Designing a nanobody against MsrA

The target is peptide methionine sulfoxide reductase MsrA.

Target sequence: MFNFKILIFIYIIFFSPNLMATPKTEKATFAGGCFWCMEGPFESLPGVISVVAGYSGGKEFYPTYQEVSRGKTGHRESVQIEFDSSKIRYEELLTVFWNQIDPTDNGGQFADRGNQYRTGIFYHNQTQKKAAEKSKREISESKKFPGSIVVEIIPFTSFYPAEDYHQNYYKTNSEQYKKYKKYSGREDYLEKMCRQR

Starting nanobody, numbered sequentially along the chain: QLQLVESGGGLVQAGGSMRLSCAASGSVSLENVGWHRQAPGKQRELVAAIQRGGIGYDDSVKGRFTISRDNTKNTVYLQMNSLKVEDTAVYYCARLESGGGLTFKYWGQGTQVTVSS

Folding the sequences together gives this model.
Amino acid sequence: MFNFKILIFIYIIFFSPNLMATPKTEKATFAGGCFWCMEGPFESLPGVISVVAGYSGGKEFYPTYQEVSRGKTGHRESVQIEFDSSKIRYEELLTVFWNQIDPTDNGGQFADRGNQYRTGIFYHNQTQKKAAEKSKREISESKKFPGSIVVEIIPFTSFYPAEDYHQNYYKTNSEQYKKYKKYSGREDYLEKMCRQR
Amino acid sequence: QLQLVESGGGLVQAGGSMRLSCAASGSVSLENVGWHRQAPGKQRELVAAIQRGGIGYDDSVKGRFTISRDNTKNTVYLQMNSLKVEDTAVYYCARLESGGGLTFKYWGQGTQVTVSS
Repeated sequence: MFNFKILIFIYIIFFSPNLMATPKTEKATFAGGCFWCMEGPFESLPGVISVVAGYSGGKEFYPTYQEVSRGKTGHRESVQIEFDSSKIRYEELLTVFWNQIDPTDNGGQFADRGNQYRTGIFYHNQTQKKAAEKSKREISESKKFPGSIVVEIIPFTSFYPAEDYHQNYYKTNSEQYKKYKKYSGREDYLEKMCRQR
Repeated sequence: QLQLVESGGGLVQAGGSMRLSCAASGSVSLENVGWHRQAPGKQRELVAAIQRGGIGYDDSVKGRFTISRDNTKNTVYLQMNSLKVEDTAVYYCARLESGGGLTFKYWGQGTQVTVSS
């Protein structure tokens, strides 16, 4: 009776939770104009764990939506993405980001004008910085867009989640979101760019 | 002091066409403009908007109305085709200020459009 206890021990080792290690998670932070429009495109991606709407890039601590929407803080409307880097690469998130914006607009995005709507890539480390710079060069060299690529690549410093009402707005306030998207110009722009490419 | 001025309204038979104009004096940008209408006893409603990068239409006018901009004249137009009696309203243009809420400012006095059957 030499084998049964050894097989149980081996079986337990193969199914140890430590062998199924916690996913390696990373964060990415993007400003692409109105953060209501930026949540959905990322939440649908396999390997994305969460997408949070919020504020980044300014010096103000714990800003409110009202304070940021006046355009007088240094903060931009942003999304912060937690992702499993074993399932989706940062470069794939960059591709989605570039497809959601007018990268030639230095005053906002579509109907949304002001500093809080300016585009940006907030890099969390040197690897992200290099990937962002490479993607920006590729976009510029493609001549896909009729002007200079003005998206800023900025060191990440802070991110403040927006109020709960703003989270998942495209799901919880779908009729108002559709109206905003229709009249903001983003929907029409993205459709035209898809057809022309 | 800042004003938009609507023109081009009048009486037209159902099925007809009409072009409205929205002009601004001075250095006012018409980059982001919405056309609204208000029928008697109803709330003012947005029917078309033009802004940087895109155009939007209310479903009730899509395919019949066309918004456009002539930057050389600093003027925004609303071409209205296949007009219906229910299009009868005072038409207003306003600048879209946005902030996530579709805010409009610098309203003009409007131009009456009357569609007879």

All structures here are computed, and each binding outcome is judged from those modelled interfaces rather than measured.

1. Does Y57G leave the target bound more firmly than the starting design does? Prediction: no, less firmly. Binder Tyr57, in CDR2, only grazes target Lys182 and Tyr183, yet with glycine there the nanobody cannot be placed reliably. Such light contacts do not explain the loss, and the starting design remains the incumbent.

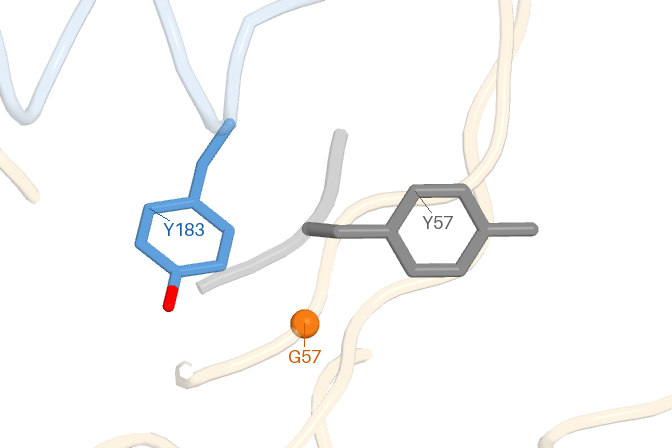
Y57G beside target Tyr183, with the old side chain in gray, the new in orange and target residues in blue. In every panel, a dashed line is a polar contact in that particular model; a bond that most other predictions lack is treated as absent in the text.

2. Which direction does affinity move with R52W? Prediction: downward. Binder Arg52, in CDR2, rests against target Asp105 and forms a salt bridge with it. Tryptophan gives no dependable model of the complex, perhaps because a bulky, neutral ring replaces a flexible, charged chain.

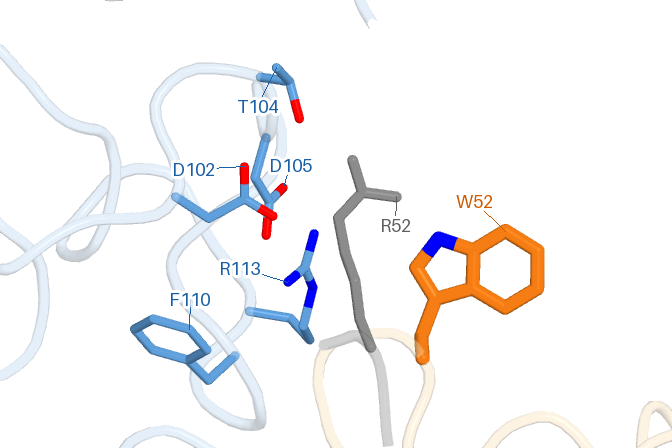
R52W with target Asp105, Phe110 and Arg113.

3. With A49Y, is binding tightened or loosened? Prediction: loosened, by the look of it. Binder Ala49, in CDR2, sits against target Tyr183. The candidate has no clear binding position, which suggests that a space suited to a methyl group cannot take a ring.

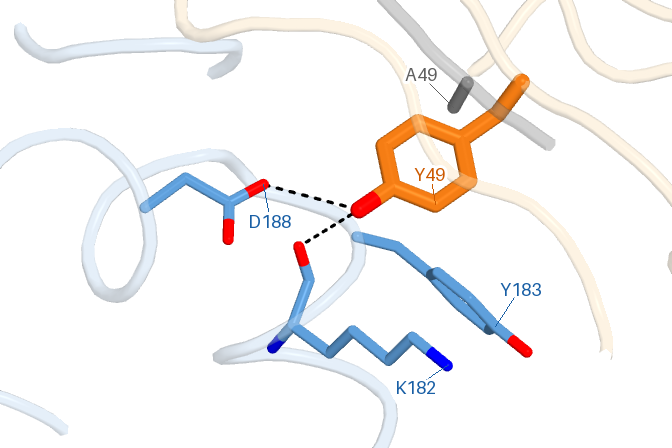
A49Y with target Lys182, Tyr183 and Asp188.

4. Does G53E/G54A weaken binding? Prediction: yes, it does. Both CDR2 glycines brush target Gly185 and Asp188, and binder Gly53 also reaches target Tyr189. With the substitutions, the docking becomes uncertain. Crowding or repulsion from Asp188 could be responsible, but neither change is isolated.

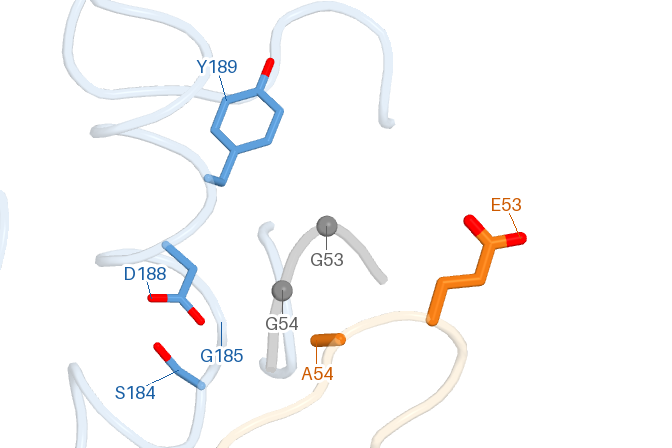
G53E/G54A with target Gly185, Asp188 and Tyr189.

5. Is the target held more firmly with G56N than by the incumbent? Prediction: no, less firmly. Binder Gly56 lies just within reach of target Lys182 and Tyr183, and asparagine yields no trustworthy complex. This part of CDR2 may need glycine's small size or backbone freedom.

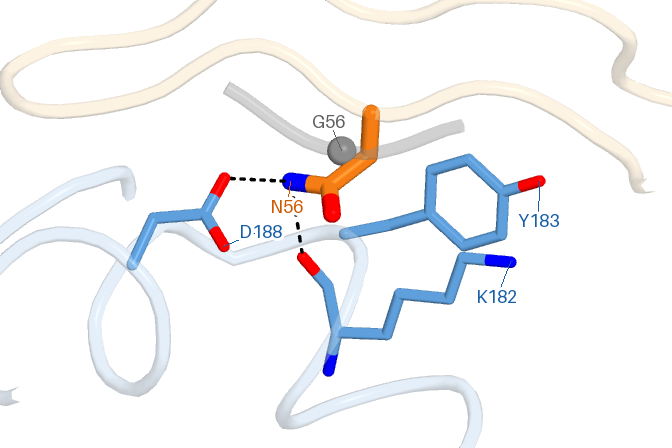
G56N with target Lys182, Tyr183 and Asp188.

6. Which way does affinity go with G54D? Prediction: downward. Binder Gly54 skims target Gly185 and Asp188, whereas the aspartate candidate cannot be docked with confidence. Adding bulk and negative charge near an acidic target residue is a plausible cause.

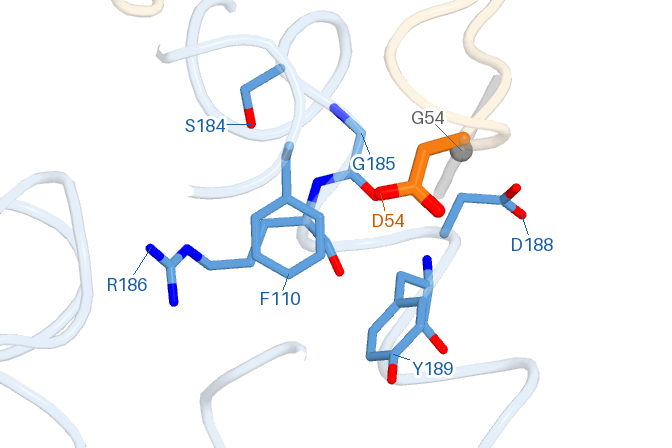
G54D laid onto the earlier design's pose, with target Gly185, Arg186 and Asp188.

7. Does R52Y tighten or loosen binding? Prediction: it appears to loosen it. Tyrosine cannot reproduce the salt bridge from binder Arg52 to target Asp105, and no reliable pose emerges. As with tryptophan, the lost charge or the rigid ring could be at fault.

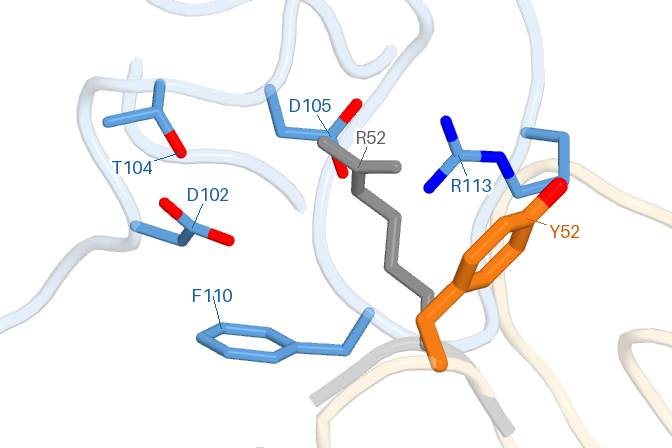
R52Y laid onto the earlier design's pose, with target Asp105, Phe110 and Arg113.

8. Does Q51L weaken binding? Prediction: yes. Binder Gln51, in CDR2, nestles against target Ala111, Ser184 and Gly185 and hydrogen-bonds to the backbone of target Tyr183. Leucine leaves the placement in doubt. Its side chain cannot make that bond, and its branched shape may fit poorly.

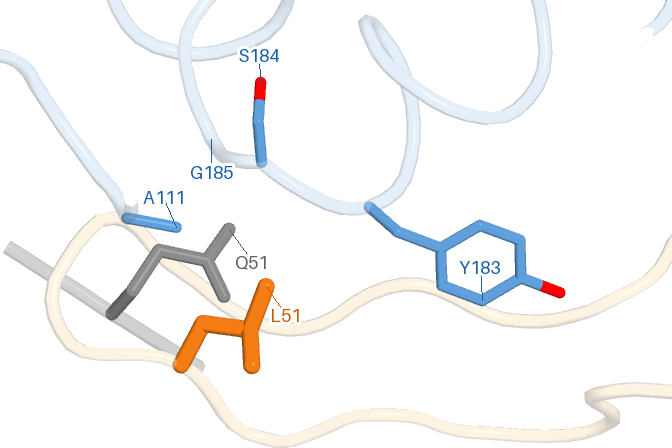
Q51L with target Ala111, Tyr183, Ser184 and Gly185.

9. Does G100H leave the target bound more firmly than the incumbent does? Prediction: yes, far more firmly. Binder Gly100, in CDR3, offers only a backbone hydrogen bond to target Tyr117. Histidine packs against target Trp36 and Tyr180, hydrogen-bonds to Asp112 and Tyr117, and makes a backbone hydrogen bond to Gln176. Its polar ring probably suits this mix of aromatic and polar neighbors. The pose shifts: binder Arg52 loses target Asp105, while binder Lys62 gains salt bridges to target Asp188 and Glu191. This candidate becomes the incumbent.

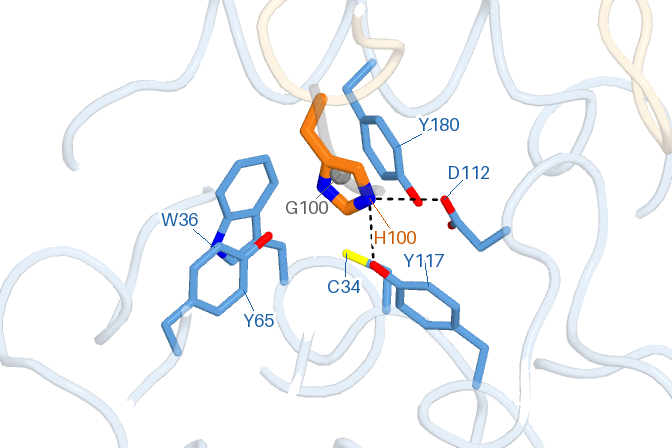
G100H with target Trp36, Asp112, Tyr117 and Tyr180.

10. Which direction does affinity move with I55L/Y57D? Prediction: nowhere; it stays about level. In CDR2, Leu55 makes a backbone hydrogen bond to target Asp188, which Ile55 only grazes, and binder position 57 stays in light contact. Packing grows at binder Gln51 and Arg52, but the Lys62 salt bridges disappear, possibly cancelling the gains. The pair is not kept.

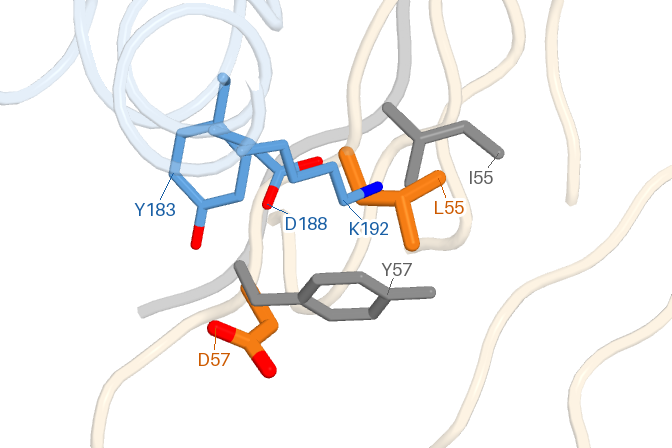
I55L/Y57D with target Tyr183, Asp188 and Lys192.

11. With G56D/Y57R, is binding tightened or loosened? Prediction: greatly loosened, by the look of it. Both original binder residues lightly touch target Lys182 and Tyr183, and the candidate has no convincing pose. The result with G56N makes the lost glycine a suspect, though arginine near Lys182 may contribute.

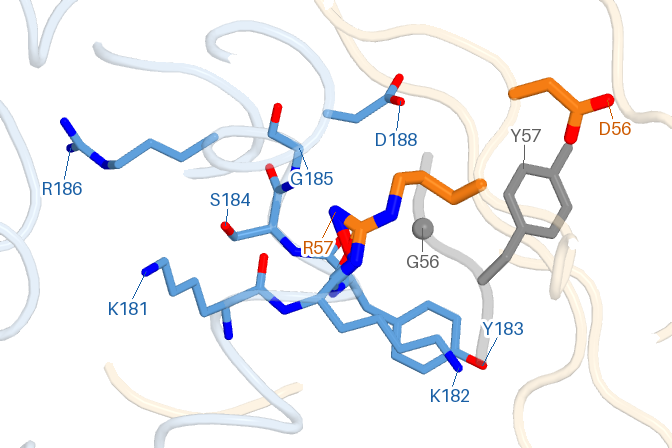
G56D/Y57R with target Lys182, Tyr183 and Asp188.

12. Does R52L weaken binding? Prediction: no, binding looks unaffected. In the incumbent, binder Arg52 leans on target Arg113, and leucine does the same. With the salt bridge to target Asp105 already gone, the charge seems dispensable. The incumbent stays.

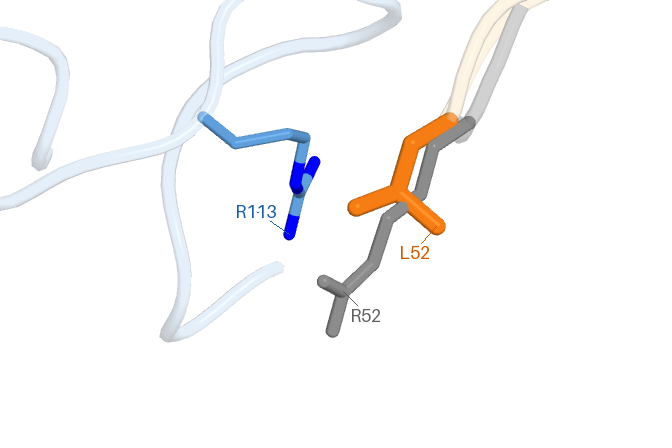
R52L with target Arg113.

13. Is the target held more firmly with G53A? Prediction: no, about as firmly. Binder Gly53 makes only glancing contacts, whereas alanine packs against target Phe110 and Tyr189. Binder Ile55 and Tyr57 gain backbone hydrogen bonds, but losing the Lys62 salt bridges may offset them. The substitution is not carried forward.

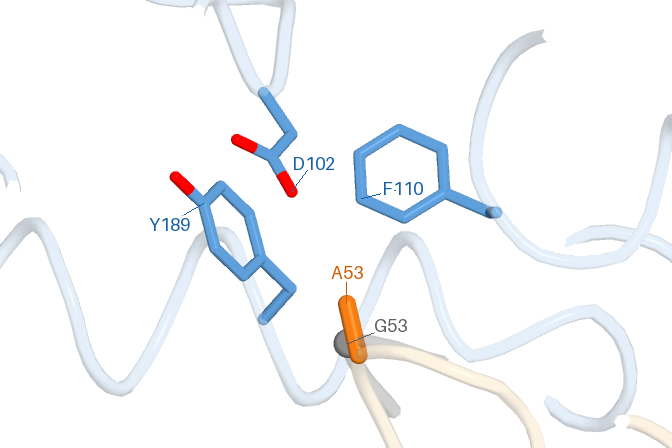
G53A with target Phe110 and Tyr189, the old binder laid onto the new pose.

14. Where does affinity go with G54W? Prediction: downward. Tryptophan presses against target Phe110, Ala111 and Arg113, where binder Gly54 makes little contact. The added packing does not explain the decline, but every candidate replacing this glycine fares worse, so the loop may need its flexibility.

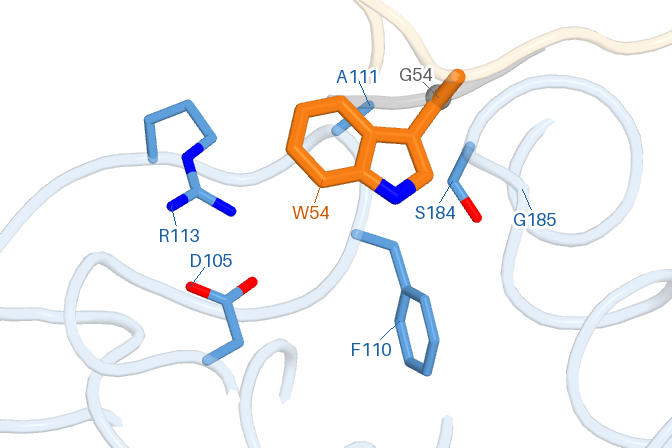
G54W with target Phe110, Ala111 and Arg113.

15. With His100 now in the binder, does R52Y tighten or loosen binding? Prediction: it seems to loosen it. Tyrosine lies against target Arg113 as arginine does, while binder Lys62 loses its salt bridge to target Glu191. Since neutral leucine is tolerated at position 52, the ring is a likelier problem than the missing charge.

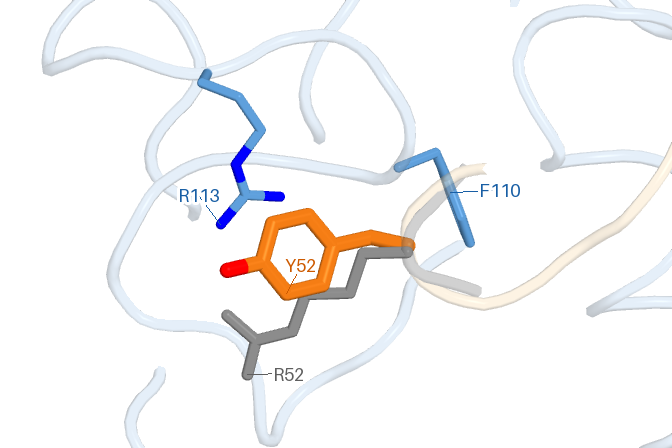
R52Y with target Phe110 and Arg113, the old binder laid onto the new pose.

16. Does R52K/I55E weaken binding? Prediction: no, it strengthens it. Binder Lys52 keeps arginine's contact with target Arg113 and adds Asp105 and Phe110. Binder Glu55 replaces isoleucine's faint contacts with a salt bridge to target Lys192 and a backbone hydrogen bond to Asp188, despite sharing that residue's charge. The pose shifts, adding packing at binder Gln51 and Leu96 and breaking the Lys62 salt bridges. Neither substitution can be credited alone, and both join the incumbent.

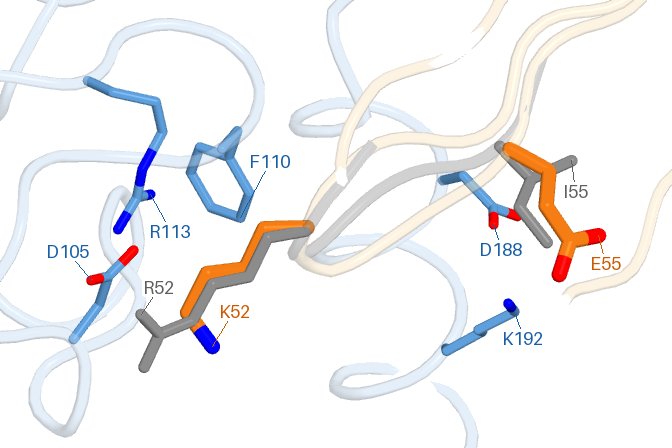
R52K/I55E with target Asp105, Phe110, Arg113, Asp188 and Lys192, the old binder laid onto the new pose.

17. Does Q51A leave the target bound more firmly than the incumbent does? Prediction: yes, more firmly. Alanine keeps target Ala111 and Ser184 but gives up Gly185 and the hydrogen bond to Tyr183. Binder Leu46 also loses a backbone hydrogen bond to Tyr183. In return, binder Asn32 meets target Ala111, binder Ser98 meets target Asp112, and binder Tyr57 gains a backbone hydrogen bond to target Lys182. The smaller side chain may let the surfaces settle closer. This candidate becomes the incumbent.

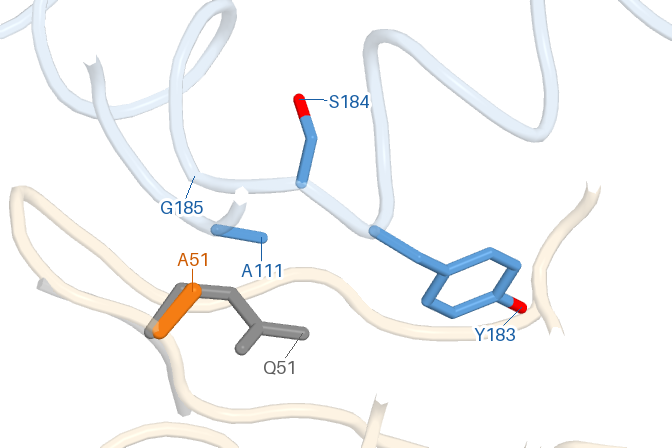
Q51A with target Ala111, Tyr183, Ser184 and Gly185.

18. Which direction does affinity move with D58K? Prediction: it stays roughly put. Binder position 58, in CDR2, makes a backbone hydrogen bond to target Tyr183 with either side chain, which probably explains why reversing the charge matters little. The incumbent stays.

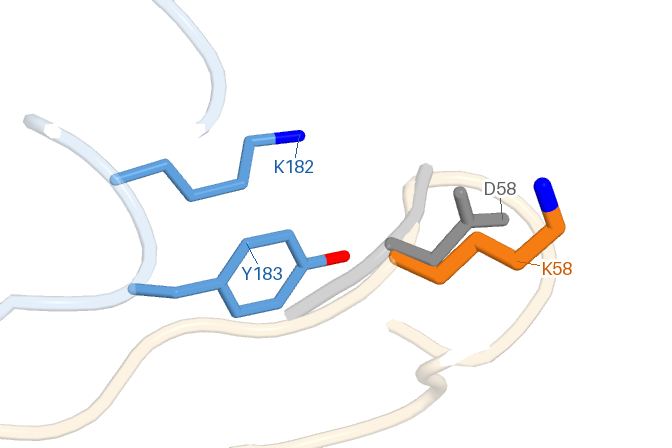
D58K with target Lys182 and Tyr183.

The best design overall is candidate 17, which carries Q51A/R52K/I55E/G100H. It is predicted to bind far better than the start, with a confidently modelled interface.

Final sequence: QLQLVESGGGLVQAGGSMRLSCAASGSVSLENVGWHRQAPGKQRELVAAIAKGGEGYDDSVKGRFTISRDNTKNTVYLQMNSLKVEDTAVYYCARLESGHGLTFKYWGQGTQVTVSS

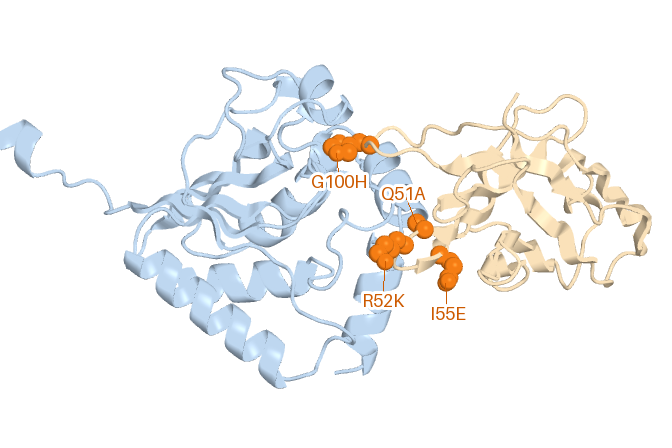
The final complex, with the target in pale blue, the binder in pale orange and side chains that differ from the start as orange spheres.

Against this target, the predictions most clearly favor histidine at binder position 100. In the final model it packs against target Cys34, Phe35, Trp36 and Tyr65 and hydrogen-bonds to Glu77. Nonpolar binder residues Leu46, Ala49 and Leu102 gather around target Tyr183, while binder Asn32, Ala51 and Leu96 cover target Ala111. Binder Asp59 forms a salt bridge with target Lys182, and binder positions 55, 57 and 58 supply backbone hydrogen bonds.

In CDR2, the predictions favor small residues: alanine at 49 and 51, glycine or alanine at 53, and glycine at 54 and 56. They favor Lys52 and Glu55 as a pair, although the salt bridge to target Lys192 is absent from the final model. They disfavor aromatic rings at 49, 52 and 54, leucine at 51, glycine at 57, and every tested replacement of the glycines at 54 and 56.